Researcher: A histidine on one of the target's strands is the landmark of this site. The target is a nuclear transport factor 2 family protein from Alphaproteobacteria, possibly just one domain of it.

Target sequence: MSDNLKLVQYFFNEIFKNKIDNPERLSNLVTTQFSYYLNLGERKNFQQFAARARFMNTVSNILYDKVTTEDDVFFITEFEVKLPKPNQHIKSVGFSQIEVSNGLIHQINIHYSKSDEELEEFQTFLGGGATVFL

Starting minibinder: QNLLDLLKELAKKKGFSFESVFYEAAPKEERKRYRKGEISFKEMLDEIEKNKDKYKEEILKGYEKLKKKL

In silico complex, binder last:
């Protein structure tokens, strides 16, 4: 297992499996020019990625598949997002592409959409005050 | 085959993986099946590669939107 593959697995495990309280602490594992994209939308920084990850961890369970690579630079993992009880039947599949540069995570592209029904239910539950990045 | 080459070139030019650009340009119905877990990413790619003429117009529209957006 390459050092880059170990890095990507560790990063995703800490954030989505172990659900560490403060994903921002992993900032030493990313480049200073780190970029995050959701569905190839607006470029976002690491703080914005960490905030989204923290939010997603409170409202869902993310189960990622084995991380794969053909060039040790671009990594792909498919994942499943499930809502907690009583809405476990609501789930979606997506994937992340991760780029590693100089031994650090440089870019994360996430491809995932919740249905409009899922977003509406969630916003109604929180009284419309929550920002949902999905 | 030319549409997939266009997506590969766009991905390279903009610094994204082919998979990311391909997915965002893929037909809506195929992406919906993928999100529901009815097909895998590879199955989606294989279906589109084998049936290029069927999906050509929708992929071209997606490509043009991405080219302007990115």

Modeller: That histidine is His111, and the binder's Ser20 and Glu24, both in helix 2, rest against it and hydrogen-bond to it. Every structure and change in binding here is computed, not measured. Each variant is compared with its parent, the best design so far.

Researcher: The binder's Gly37, in a loop, has no steady target contact. Which way would alanine in its place move binding?

Modeller: Downward, by prediction, and no bound position can be assigned with confidence. Contacts don't explain this; the loop may need glycine's flexibility.

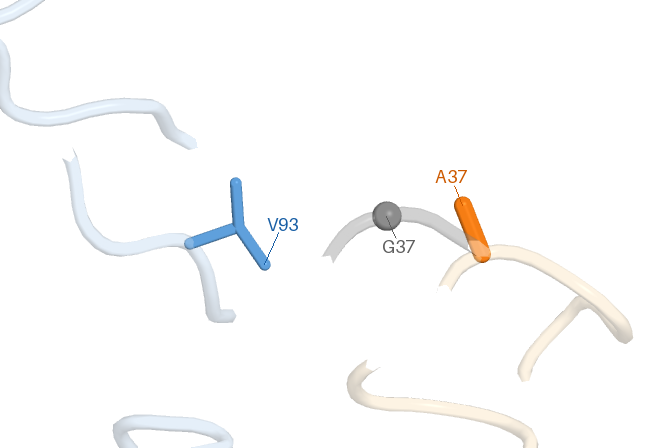
Alanine in place of Gly37 near target Val93, with the old residue gray, the new one orange and the target blue. Dashes in these pictures mark polar contacts in a single prediction; the text counts only contacts that most of the models share.

Researcher: What is your verdict on alanine in place of Ser17, methionine in place of Tyr23 and serine in place of Gly37? Tyr23 grazes the target's His111; the others make no steady contact.

Modeller: A predicted hindrance, with the docking uncertain. Losing glycine may again matter, but the changes can't be separated.

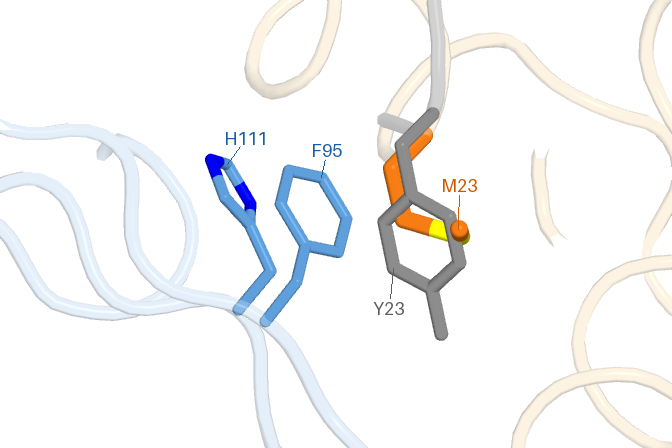
Methionine in place of Tyr23, with target Phe95 and His111.

Researcher: How do asparagine in place of Ser17, valine in place of Glu19 and alanine in place of Arg35 alter the interaction? None of the old residues touches the target steadily.

Modeller: The modelled interaction is enhanced, and this becomes the parent. The binder shifts, setting Asn17 against the target's Phe74 and Gln97, Val19 against Phe95, and Ala35 against Ser113. Its Ser20 gains a hydrogen bond to Gln97 and contact with Asn109, while its Tyr23 hydrogen-bonds to the backbone of Tyr112. Shedding long, charged side chains may let it settle closer, though this variant credits no single change.

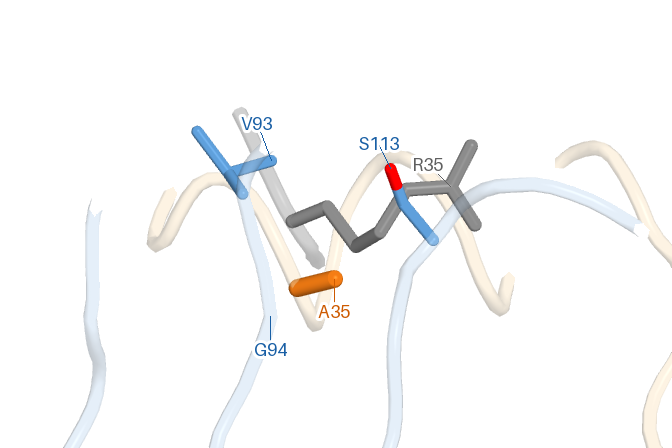
Alanine in place of Arg35, with target Val93, Gly94 and Ser113.

Researcher: The binder's Glu24 lies against the target's Asn39, Leu40 and His111, hydrogen-bonding to the histidine. Could aspartate in its place tighten the hold?

Modeller: No, a far looser hold is predicted, with no reliable placement. Aspartate keeps the charge but is one carbon shorter, so reach probably matters.

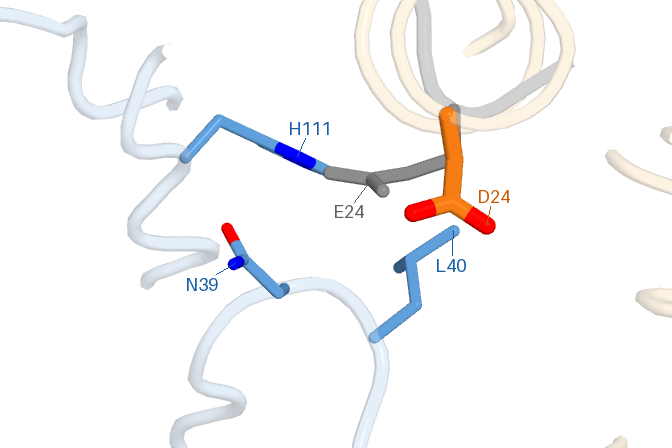
Aspartate in place of Glu24, with target Asn39, Leu40 and His111.

Researcher: Where does binding go with glutamine in place of Phe16, proline in place of Asn17 and glutamate in place of Val19? Phe16 meets the target's Tyr37, Leu40 and Gln107; Asn17 meets Phe74 and Gln97; Val19 meets Phe95.

Modeller: Sharply downward in the prediction, and the binder's position is unresolved. Two hydrophobic side chains turn polar while proline constrains the loop, and any of these could contribute.

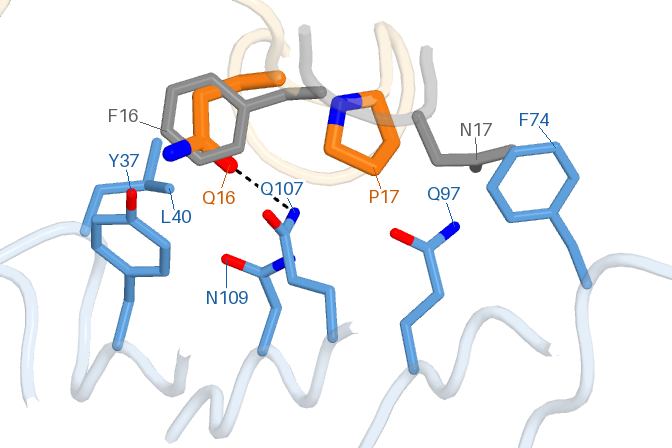
Glutamine in place of Phe16 and proline in place of Asn17, with target Tyr37, Leu40, Phe74 and Gln97.

Researcher: Is glutamate in place of Val19 alone, where valine touches the target's Phe95, a help, a hindrance or neither?

Modeller: A computed hindrance. Glu19 finds no steady contact, and the binder's Ser20 loses the target's Asn109. This isolates a contribution from valine, whose hydrocarbon presumably suits an aromatic face better than a carboxylate does.

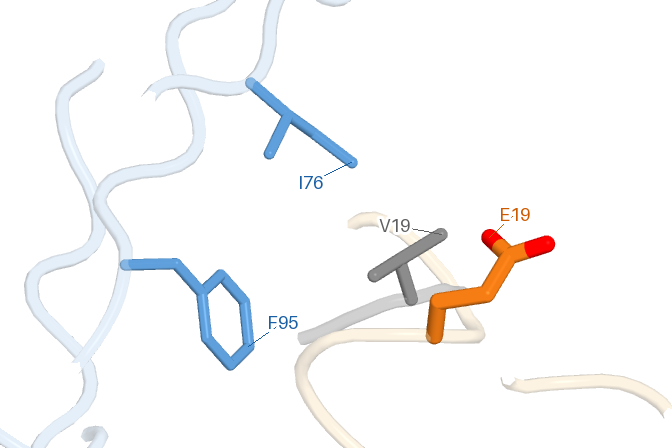
Glutamate in place of Val19, with target Ile76 and Phe95.

Researcher: State the effect of glutamine in place of Phe16, glutamate in place of Val19 and arginine in place of Ala35. Phe16 touches the target's Tyr37, Leu40 and Gln107, Val19 its Phe95, and Ala35 its Ser113.

Modeller: The predicted interaction is greatly diminished, with no trustworthy bound arrangement. The drop exceeds that for Glu19 alone, suggesting a further cost from Gln16, Arg35 or both.

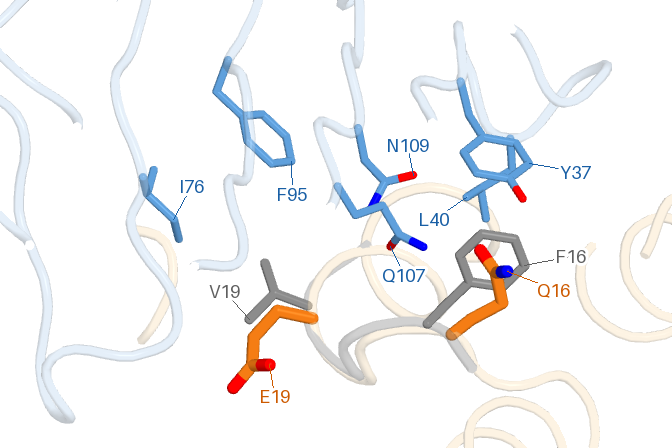
Glutamine in place of Phe16 and glutamate in place of Val19, with target Tyr37, Leu40, Ile76 and Phe95.

Researcher: The binder's Tyr34, in helix 3, rests on the target's Phe95. Could tryptophan in its place give a tighter hold?

Modeller: Yes, a much tighter predicted hold, making this the new parent. Trp34 covers the target's Gly94, Phe95 and Ser113 and hydrogen-bonds to Glu78. The broad indole likely fits the space over the glycine while offering its NH to the carboxylate. Elsewhere, the binder's Gly15 backbone hydrogen-bonds to Gln107, its Val19 reaches Ile76, and its Arg31 meets Ser113.

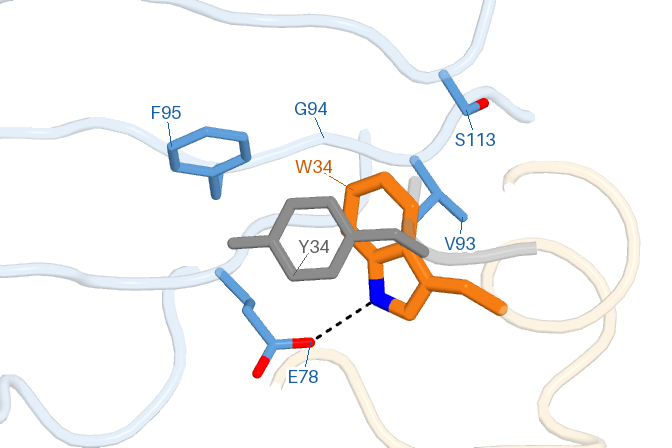
Tryptophan in place of Tyr34, with target Glu78, Gly94, Phe95 and Ser113.

Researcher: Which way does binding move with threonine in place of Gly15, isoleucine in place of Tyr23 and tyrosine in place of Lys69? Gly15 has that bond to Gln107. Tyr23 lies on the target's Phe95 and His111 and hydrogen-bonds to the Tyr112 backbone. Lys69 hydrogen-bonds to the backbone of Asn39 and Leu40 and forms a salt bridge with Asp116.

Modeller: Far downward, as modelled, and the docking is in doubt. Isoleucine lacks the hydroxyl, tyrosine lacks the charge, and threonine may strain the loop, but their shares are unknown.

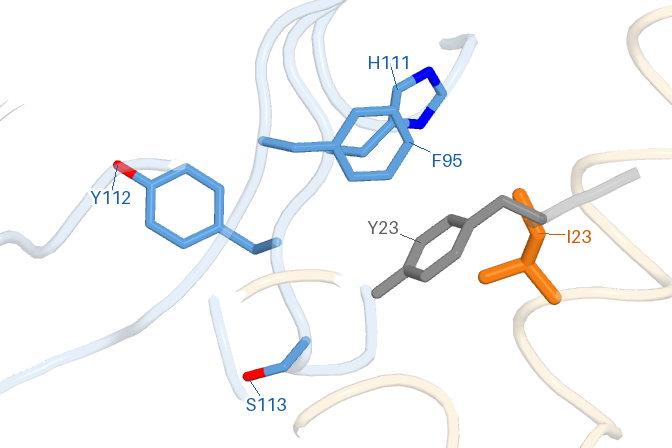
Isoleucine in place of Tyr23, with target Phe95, His111 and Tyr112.

Researcher: What about glutamine in place of Val19, alanine in place of Ser20 and arginine in place of Ala35: help or hindrance? Val19 touches the target's Ile76 and Phe95. Ser20 hydrogen-bonds to Gln97 and His111 and contacts Asn109. Ala35 only brushes Val93 and Ser113.

Modeller: A large predicted hindrance, without a dependable placement. Removing the serine hydroxyl, putting an amide on a hydrophobic patch and adding bulk at position 35 are all plausible causes.

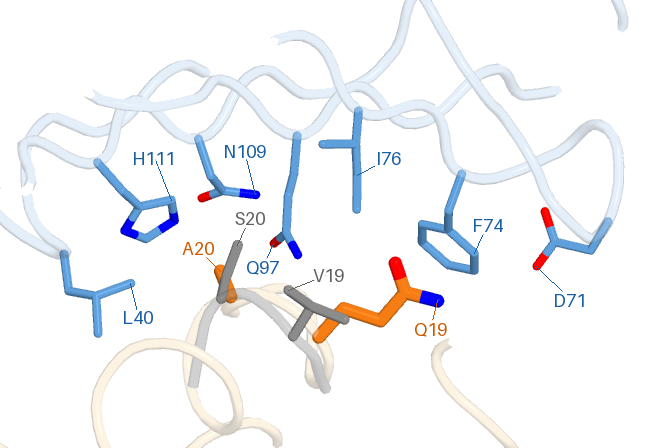
Alanine in place of Ser20 and glutamine in place of Val19, with target Ile76, Gln97, Asn109 and His111.

Researcher: How does tyrosine in place of Phe16, which sits against the target's Tyr37, Leu40 and Gln107, alter the interaction?

Modeller: It is greatly diminished in the prediction. Tyr16 keeps Tyr37 and Leu40 but loses Gln107. The binder's Val19 also leaves Ile76 and Phe95, and its Arg31 leaves Ser113. The added hydroxyl may fit poorly enough to unsettle distant contacts.

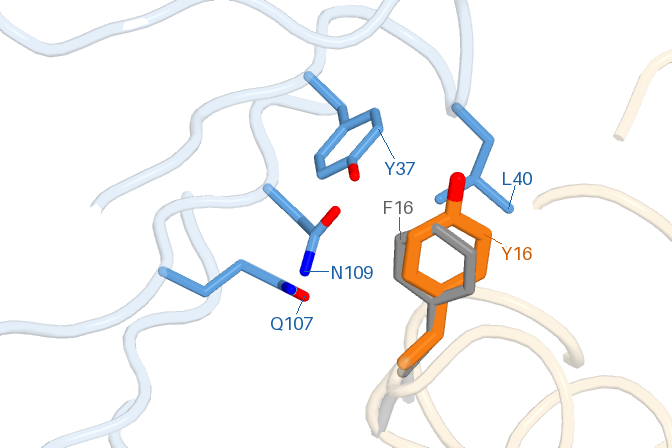
Tyrosine in place of Phe16, with target Tyr37, Leu40 and Gln107.

Researcher: Could glycine in place of Asn17, glycine in place of Pro27 and tyrosine in place of Trp34 tighten the hold? Asn17 touches the target's Phe74 and Gln97, Pro27 has no steady partner, and Trp34 spans Glu78, Gly94, Phe95 and Ser113.

Modeller: No, the computed hold is far looser. The binder shifts: Gly17 just grazes the target's Leu40, and Gly27 still has no steady partner. Tyr34 lies against Lys91 and Val93, hydrogen-bonding to Glu80 and, through backbone, to Lys91. These bonds apparently don't replace the indole's fit, though the glycines may also loosen the loops.

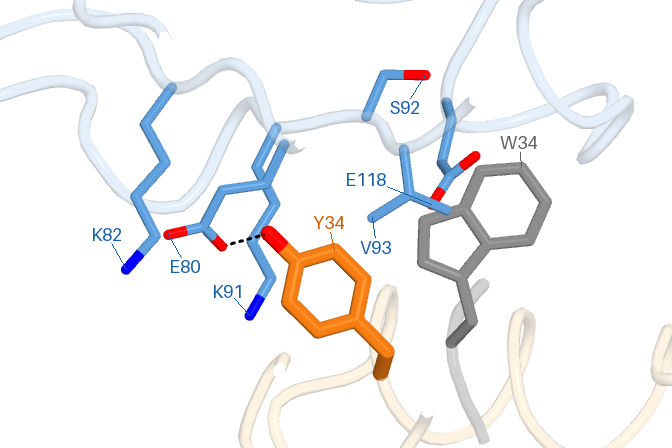
Tyrosine in place of Trp34, with target Glu80, Lys91 and Val93.

Researcher: In what direction would histidine in place of Tyr23 move binding? The tyrosine lies on the target's Phe95 and His111 and bonds to the Tyr112 backbone.

Modeller: Steeply downward, by prediction, leaving the bound position unclear. The smaller, more polar ring probably can't both cover those side chains and reach that backbone.

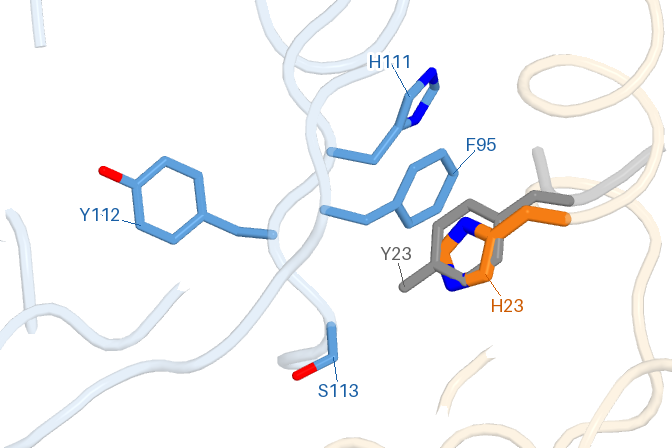
Histidine in place of Tyr23, with target Phe95, His111 and Tyr112.

Researcher: Your verdict on lysine in place of Phe16, phenylalanine in place of Asn17 and tyrosine in place of Trp34? Phe16 contacts the target's Tyr37, Leu40 and Gln107; Asn17, its Phe74 and Gln97; Trp34, its Glu78, Gly94, Phe95 and Ser113.

Modeller: A major hindrance is expected, and no docking is convincing. Losing the rings preferred at positions 16 and 34 could account for it, so Phe17 can't be judged separately.

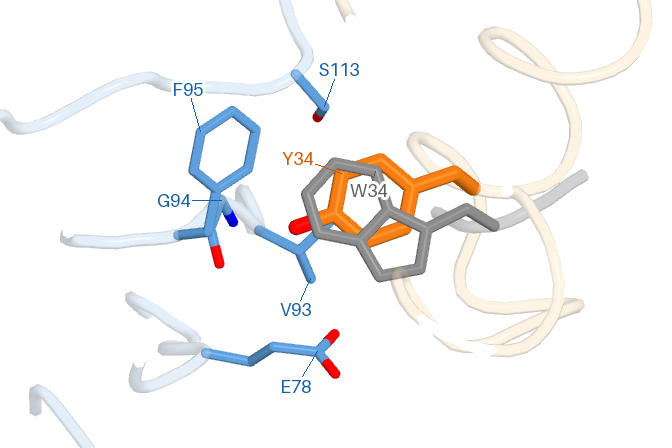
Tyrosine in place of Trp34, with target Glu78, Gly94, Phe95 and Ser113.

Researcher: State how leucine in place of Arg31, which rests on the target's Ser113, alters the interaction.

Modeller: The modelled interaction is much diminished, with the placement uncertain. That modest contact hardly explains so large a drop; perhaps the spot needs a long side chain with a polar tip.

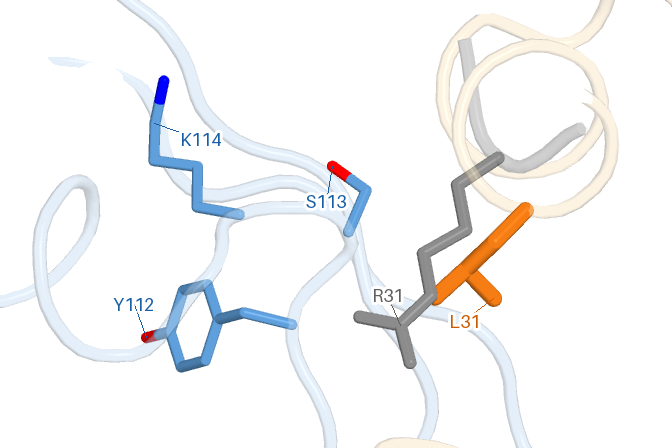
Leucine in place of Arg31, with target Tyr112, Ser113 and Lys114.

Researcher: The binder's Ala35 scarcely reaches the target's Val93 and Ser113. Could methionine in its place tighten the hold?

Modeller: No, a far looser hold is predicted. Met35 does lie against the target's Val93, Gly94, Phe95 and Ser113, and the binder's Tyr23 gains contact with Tyr112. But Trp34 loses Gly94 and its bond to Glu78, and Arg31 loses Ser113. Methionine seems to compete for the tryptophan's space.

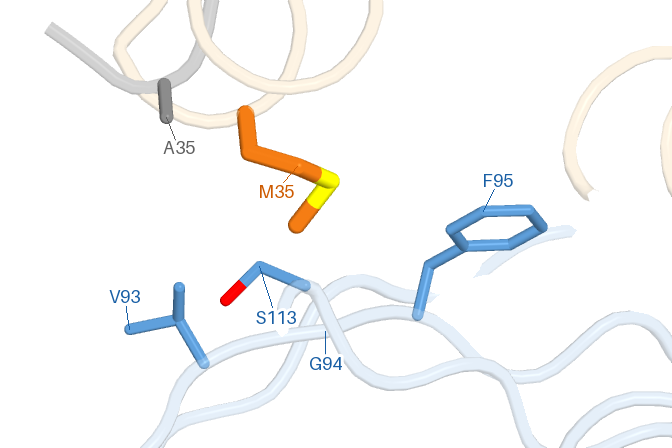
Methionine in place of Ala35, with target Val93, Gly94, Phe95 and Ser113.

Researcher: Which design comes out best?

Modeller: The one carrying forward Asn17, Val19, Trp34 and Ala35. Its predicted binding is far better than the starting design's, and its interface is modelled with confidence.

Final sequence: QNLLDLLKELAKKKGFNFVSVFYEAAPKEERKRWAKGEISFKEMLDEIEKNKDKYKEEILKGYEKLKKKL

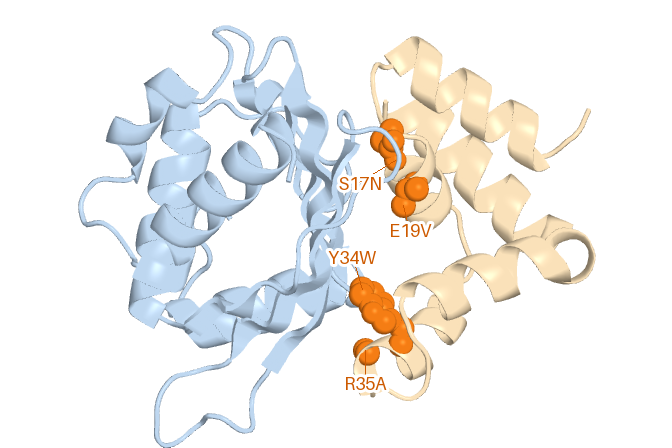
The final complex, with the target pale blue, the binder pale orange and the side chains that differ from the start as orange spheres.

Researcher: What does this target want from a binder?

Modeller: The predictions favor hydrophobic cover for its strands, with well-placed hydrogen bonds. On the binder, that means tryptophan at 34 over the target's Gly94 and Phe95, reaching Glu78; valine at 19 on Ile76 and Phe95; and phenylalanine at 16 against Tyr37 and Leu40. Around His111 they favor tyrosine at 23 and glutamate at 24, with arginine at 31 beside Ser113. The binder's Gly15, Asn17, Ser20 and Lys69 also make contacts, but change only in combinations; its Phe41, on Ile76, Glu78 and Phe95, and Leu70, on Leu40, are untested.

The predictions argue against a negative charge at 19, an added hydroxyl at 16, shorter side chains at 23 or 24, leucine at 31, and bulk at 35 that crowds the tryptophan.